Researcher: Which surface of the target does this minibinder cover? The target is a cyanophage baseplate Pam3 plug gp18 domain-containing protein from Enterobacterales.

Target sequence: MTAIIPLEQQPNQSLTIRLDNARYEITLKTLTAELMAISIARDDVLLVQNQRAMPGLLLLPNHLASRYGNFMFVTTNDEYPYYTAFGVGHELHYIPASEL

Starting binder: NLSYLDDGADLKRTLEFKGQKVKFRAYPDEDGIYYAAELESGEVFESDDWEELKEIAKKEAEQ

Here is the predicted structure of the unmutated complex.
């Protein structure tokens, strides 16, 4: 089942969360007044590092997602994700492999 | 699906207040979710209200 990752309205944050059968660490950093970067590790293996946060794209390439789920930012009008809107129009979704 | 982490928390996160990192954990409780915050000093604060705990941790980290 698709899940919404509980992000805080903070410019720099990290969280560890178990999703299905894996432990993910997600780090968000503010790069500019309009752009954030995201890093995702699964079971202590870094999958993406300081990737520019962009809406509507699966964050993990297929070979790194493999049999696991993936992530996507969903925002109002395809705006670039930004921390001031987390929880109020900008969301990070986890999509399990069964729904991809 | 969310599930328990190795220490029994549903979720762990680190937030930063004026350069000081604070580690938060959210645990299931009988009537909801229980929250704990650990500052770099090792001081621990607890609350069943997330917004309250964030404010306490923020004030303590910024002193």
């Amino acid at each position: 089942m698709t899940a919404i990752i509980p992000l805080e309205q903070q410019p720099n944050q990290s969280l560890t969360i178990r999703l299905d059968n894996a432990r993910y660490e997600i780090t968000l950093k503010t790069l500019t007044a309009e752009l954030m970067a995201i890093s995702i590790a699964r079971d202590d293996v870094l999958l993406v590092q300081n990737q520019r946060a962009m809406p509507g794209l699966l964050l993990l390439p297929n070979h790194l997602a493999s049999r696991y789920g993936n992530f996507m930012f969903v925002t109002t009008n395809d705006e670039y994700p930004y921390y001031t809107a987390f929880g109020v129009g900008h969301e990070l979704h986890y999509i399990p492999a069964s729904e991809l | 699906n969310l599930s328990y982490l190795d220490d029994g928390a549903d979720l762990k996160r680190t937030l930063e207040f004026k350069g000081q990192k604070v580690k938060f954990r959210a645990y299931p409780d009988e009537d909801g979710i229980y929250y704990a915050a650990e500052l770099e000093s090792g001081e621990v604060f607890e609350s069943d209200d997330w917004e309250e705990l964030k404010e306490i941790a923020k004030k303590e980290a910024e002193q």

Modeller: It covers an exposed strand and the loop before it. Binder Lys12 and Thr14 pair, backbone to backbone, with target Thr16 and Ser14. The binder's opening loop lies across target Thr16, Ile17 and Arg18, while binder Arg13, Leu15, Trp50 and Lys54 surround target Glu8. None of these binders has been made or assayed, so all structures and outcomes are predictions.

Researcher: What happens with glutamine in place of binder Asn1 and tyrosine in place of Lys12?

Modeller: The variant is predicted to bind far more tightly and becomes the best design so far. Both positions keep their backbone hydrogen bonds, and tyrosine adds packing against target Thr16. Binder Leu2 gains contact with target Leu19, while binder Arg13 loses target Leu15. The ring may help by covering the paired strands, but neither substitution is isolated.

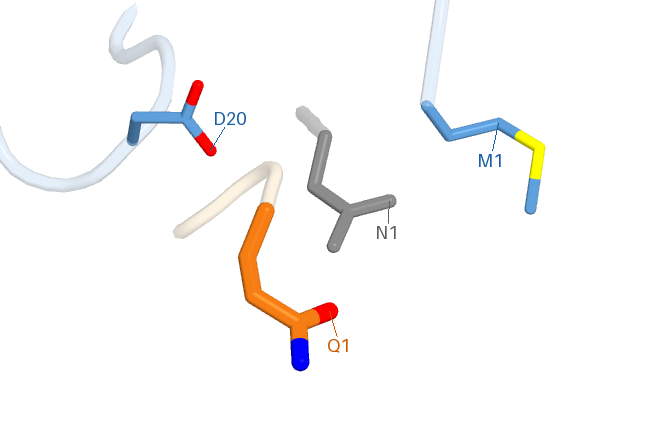
Glutamine (orange) in place of binder Asn1 (gray), with target Met1 and Asp20 (blue). These views use one predicted model apiece and draw its polar contacts as dashes; a bond that most other predictions lack is treated as absent in the text.

Researcher: And phenylalanine in place of binder Leu5?

Modeller: It is predicted to bind more weakly, so leucine stays. The ring keeps leucine's contacts with target Thr16, Ile17 and Arg23 and adds Arg18. However, that arginine loses its hydrogen bond with binder Tyr4 and salt bridge with binder Asp6, suggesting that the bulk disturbs the loop.

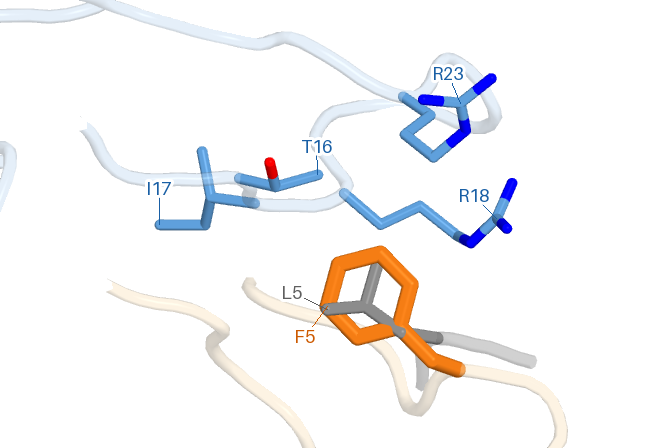
Phenylalanine in place of binder Leu5, with target Thr16, Ile17, Arg18 and Arg23.

Researcher: What about methionine in place of binder Phe17?

Modeller: Weaker binding is predicted. Either residue only grazes target Gln10, though binder Lys54 stops packing against target Glu8, so the effect may be indirect.

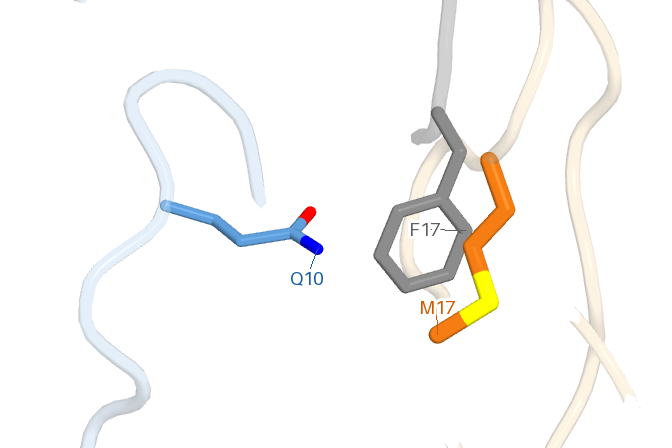
Methionine in place of binder Phe17, with target Gln10.

Researcher: Isoleucine in place of binder Asp10?

Modeller: This is predicted to bind more tightly and is carried forward. Both residues merely brush the target around Ile17, so the contacts don't explain it. Isoleucine's preference for strands may contribute.

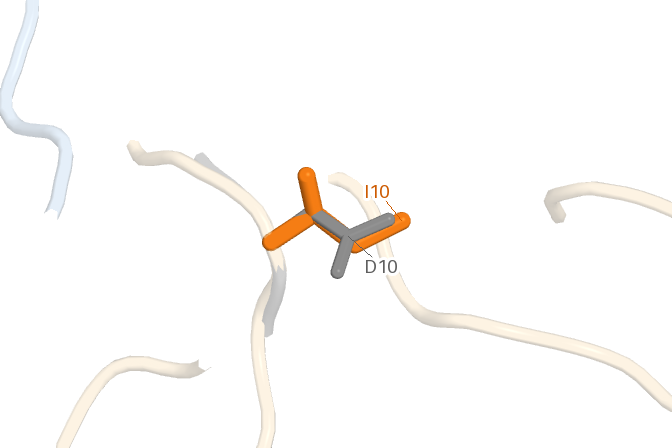
Isoleucine in place of binder Asp10, with no target residue near enough to draw.

Researcher: How about asparagine in place of binder Tyr12, with serine in place of Glu16?

Modeller: The pair is predicted to bind far more weakly. Asparagine keeps the backbone pairing with target Thr16 but loses tyrosine's packing, while serine gains a backbone hydrogen bond to target Gln10. Losing the ring is a plausible cause, though either substitution could be responsible.

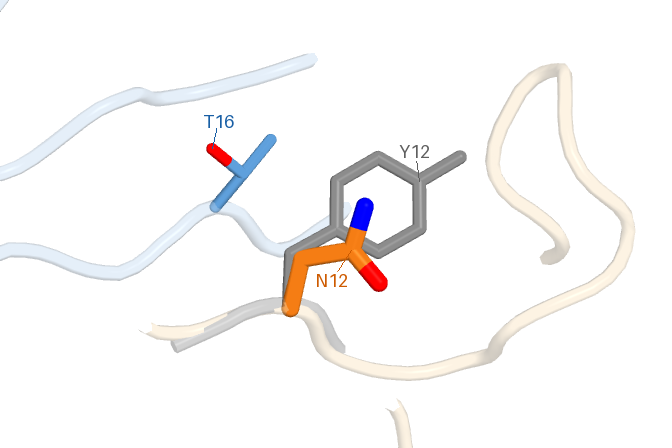
Asparagine in place of binder Tyr12, with target Thr16.

Researcher: Lysine in place of binder Leu11?

Modeller: Predicted binding is weaker. Lysine still touches target Ile17 and also reaches target Leu15, so a positive charge may sit poorly on this greasy patch.

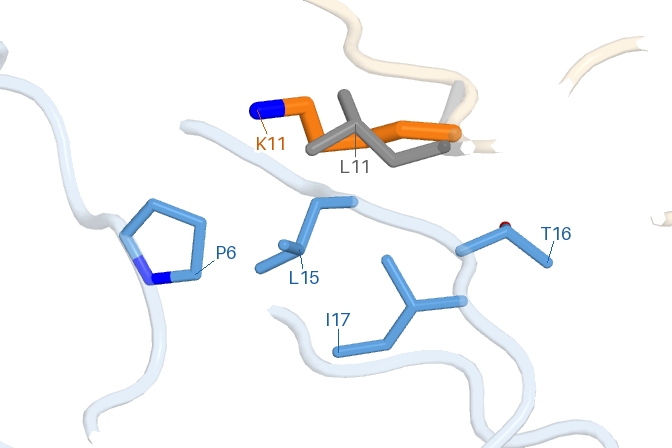
Lysine in place of binder Leu11, with target Pro6, Leu15, Thr16 and Ile17.

Researcher: And alanine in place of binder Ser3, with glutamate in place of Leu11?

Modeller: It is predicted to bind about as tightly, and neither is kept. Alanine trades serine's backbone hydrogen bond with target Arg18 for packing, and glutamate touches target Ile17 as leucine does. Binder Asp6 loses its salt bridge, while binder Glu16 gains a backbone hydrogen bond to target Gln10. These effects may cancel.

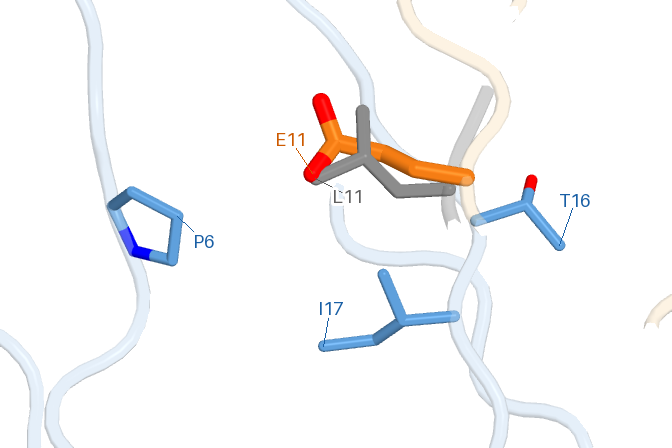
Glutamate in place of binder Leu11, with target Pro6, Thr16 and Ile17.

Researcher: What does glutamine in place of binder Leu11 do?

Modeller: Predicted binding is essentially unchanged, so leucine remains. Like lysine, glutamine adds target Leu15 to the Ile17 contact, suggesting that lysine's drawback is its positive charge.

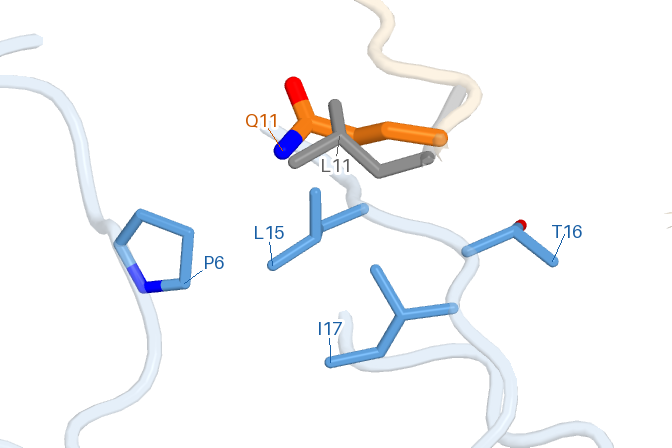
Glutamine in place of binder Leu11, with target Pro6, Leu15, Thr16 and Ile17.

Researcher: Proline in place of binder Ser3?

Modeller: That variant is predicted to bind more tightly, making it the best design so far. Proline gives up the backbone hydrogen bond with target Arg18 and rests against that residue instead. Alanine makes this contact too, so proline's advantage may come from stiffening the loop.

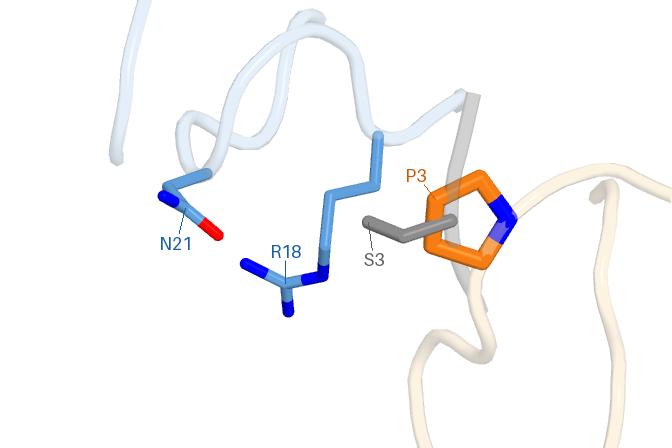
Proline in place of binder Ser3, with target Arg18 and Asn21.

Researcher: What about lysine in place of binder Asp6 and isoleucine in place of Thr14?

Modeller: Together they are predicted to bind far more weakly, with no reliable bound arrangement. Beforehand, Asp6 has no stable target contact and Thr14 pairs with target Ser14. The contacts can't show which change matters.

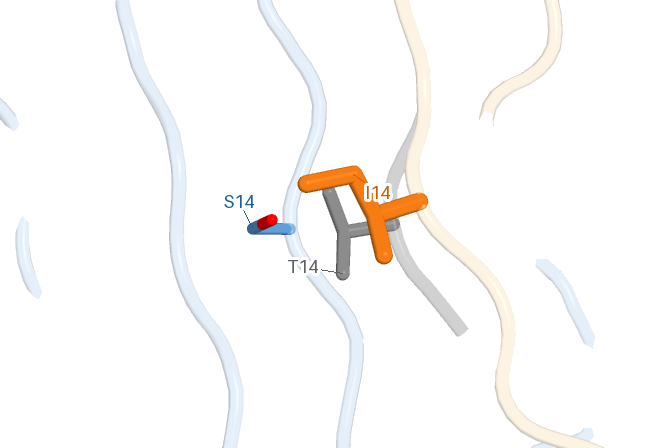
Isoleucine in place of binder Thr14, with target Ser14.

Researcher: Valine in place of binder Pro3?

Modeller: Far weaker binding is predicted. Valine loses proline's contact with target Arg18, and binder Leu2 comes away from target Ile17, consistent with proline holding the loop in position.

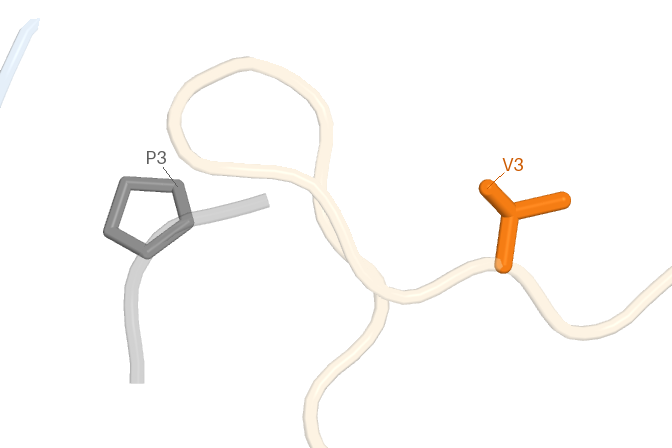
Valine in place of binder Pro3, with the old binder overlaid on the new pose and no target residue near enough to draw.

Researcher: And glutamate in place of binder Asp6, with lysine in place of Arg13?

Modeller: This variant is predicted to bind far more weakly and cannot be confidently placed. Arg13 normally hydrogen-bonds to the backbone of target Pro6 and lies against target Glu8, whereas Asp6 lacks a consistent partner. Their separate effects remain unclear.

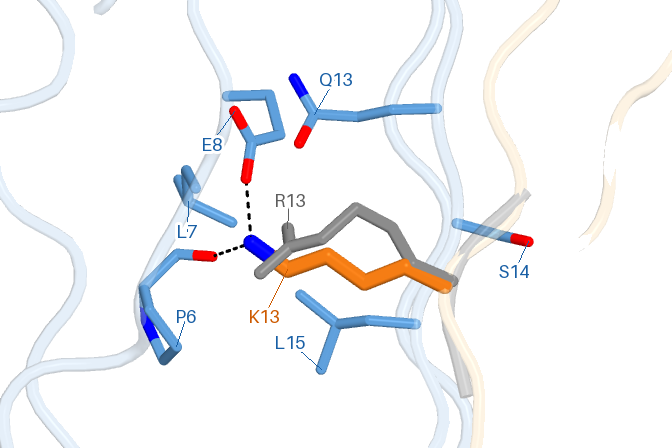
Lysine in place of binder Arg13, with target residues including Pro6, Glu8 and Leu15.

Researcher: Histidine in place of binder Glu16, with tyrosine in place of Trp50?

Modeller: Predicted binding is far weaker. Histidine adds hydrogen bonds with target Gln10 and Asn12, which glutamate only skims. Tyrosine keeps tryptophan's hydrogen bond to target Glu8 but loses the packing, and binder Leu2 loses target Ile17. The smaller ring may be costly, but its effect isn't isolated.

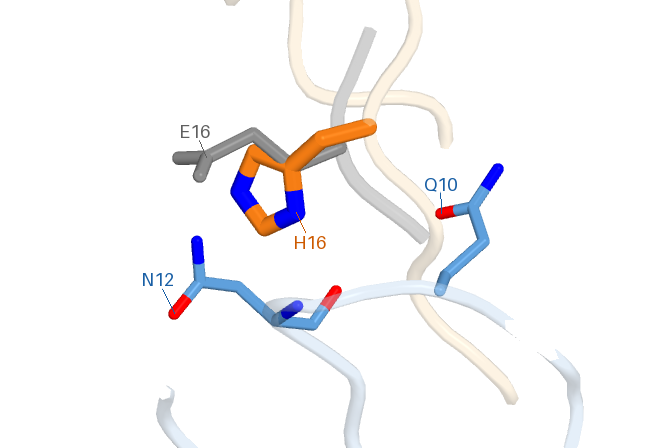
Histidine in place of binder Glu16, with target Gln10 and Asn12.

Researcher: How does glutamate in place of binder Leu5 fare?

Modeller: It is predicted to bind far more weakly, and its placement is uncertain. Leucine lies against target Thr16, Ile17 and Arg23, and a carboxylate probably cannot replace that nonpolar packing, even near an arginine.

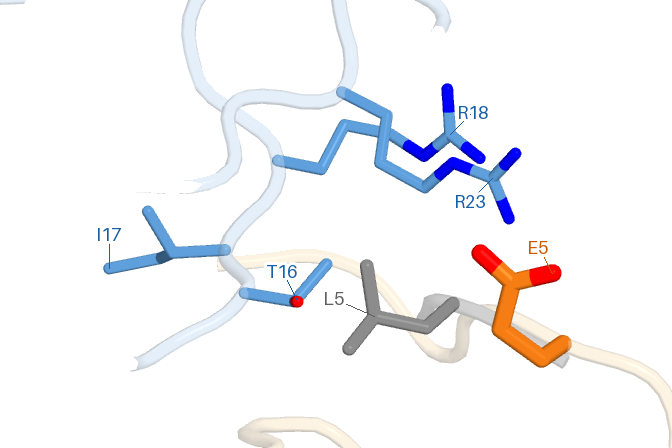
Glutamate in place of binder Leu5, overlaid on the earlier pose, with target Thr16, Ile17, Arg18 and Arg23.

Researcher: Serine in place of binder Thr14?

Modeller: The prediction is weaker binding. Backbone pairing with target Ser14 survives, and binder Glu51 no longer sits near the like charge of target Glu8, so the contacts don't explain the loss. Threonine may simply support the strand better.

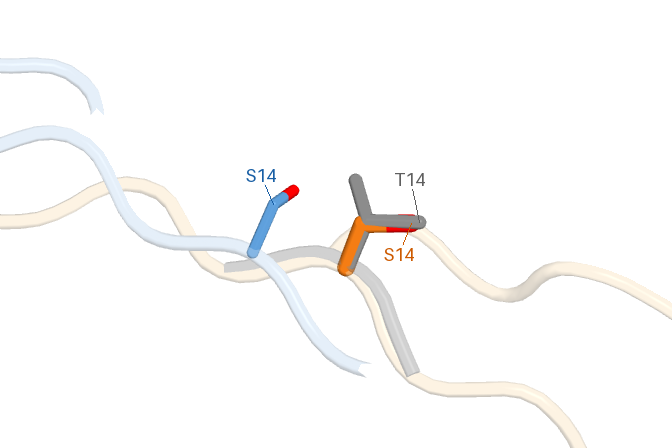
Serine in place of binder Thr14, with target Ser14.

Researcher: Glycine in place of binder Leu5?

Modeller: That is predicted to bind far more weakly, with no dependable pose. Glycine removes the side chain covering target Thr16, Ile17 and Arg23, and probably loosens the loop too.

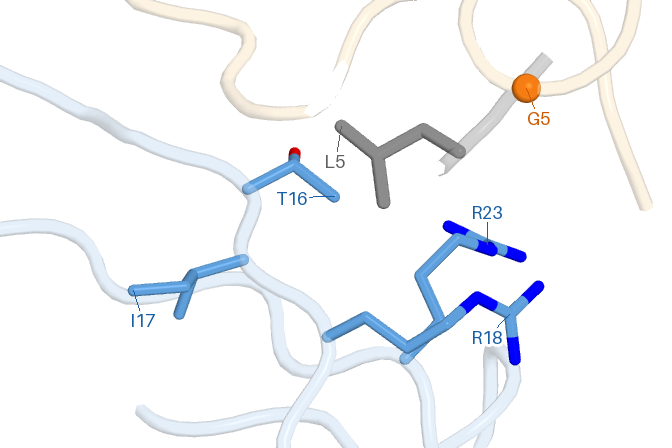
Glycine in place of binder Leu5, with target Thr16, Ile17, Arg18 and Arg23.

Researcher: What about serine in place of binder Tyr12, with lysine in place of Arg13?

Modeller: Weaker binding is expected. Serine keeps the backbone pairing but loses the packing against target Thr16. Lysine retains arginine's contacts, adding packing against target Pro6 and a salt bridge with target Glu8. The lost ring may outweigh those gains, though the pair can't be separated.

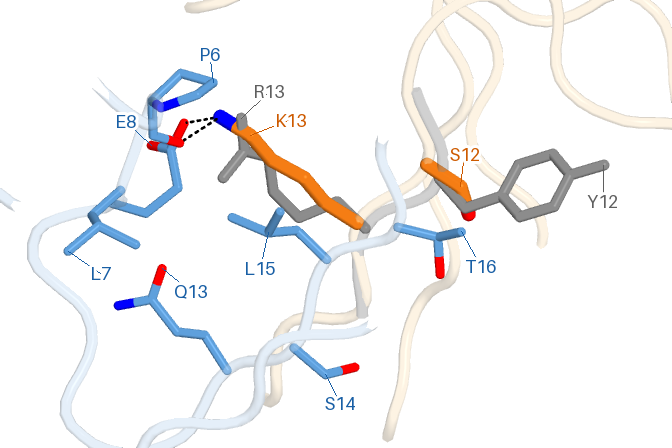
Serine in place of binder Tyr12 and lysine in place of Arg13, with target residues including Pro6, Glu8 and Thr16.

Researcher: And methionine in place of binder Leu5?

Modeller: It is predicted to bind more weakly. Methionine keeps target Thr16 and Ile17 but exchanges Arg23 for Arg18, suggesting that leucine's branched shape matters as well as its hydrophobicity.

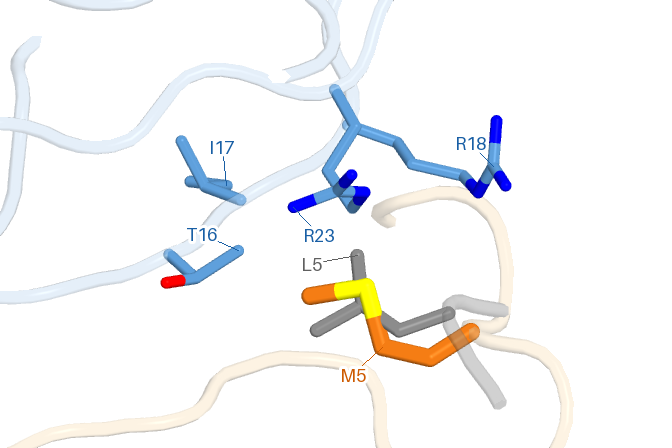
Methionine in place of binder Leu5, with target Thr16, Ile17, Arg18 and Arg23.

Researcher: Which design is best overall?

Modeller: The one with glutamine in place of Asn1, proline in place of Ser3, isoleucine in place of Asp10 and tyrosine in place of Lys12. It is predicted to bind far more tightly than the start, with a confidently modelled interface.

Its sequence: QLPYLDDGAILYRTLEFKGQKVKFRAYPDEDGIYYAAELESGEVFESDDWEELKEIAKKEAEQ

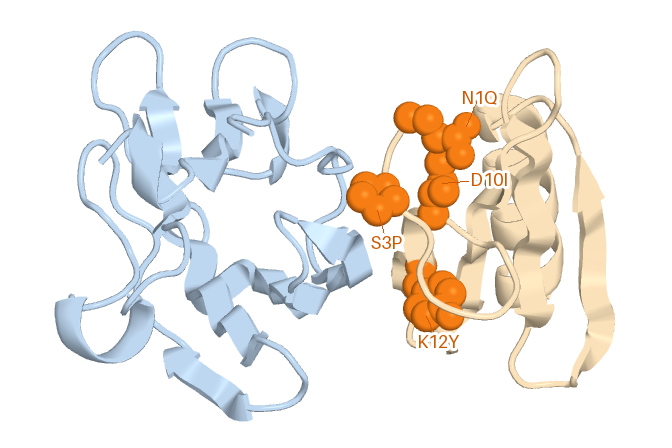
The final complex, with the target pale blue, the binder pale orange and the substituted side chains as orange spheres.

Researcher: So what does this target want from a binder?

Modeller: The predictions favor a binder strand paired with target Ser14 and Thr16, with threonine at binder position 14 and probably tyrosine at 12. Isoleucine is preferred to aspartate at 10. In the binder's loop, they favor rigid proline at 3 against target Arg18 and branched, nonpolar leucine at 5 against target Thr16, Ile17 and Arg23. Binder Arg13, Leu15, Trp50 and Lys54 supply packing and polar contacts around target Glu8, although their individual contributions are unresolved.

Binder position 11 accepts leucine or glutamine, but lysine is best avoided there. The predictions also disfavor valine at 3, methionine at 17, and a bulkier, more flexible, acidic or absent side chain at 5. Added contacts alone are a poor guide, since several variants gain them and are still predicted to bind more weakly.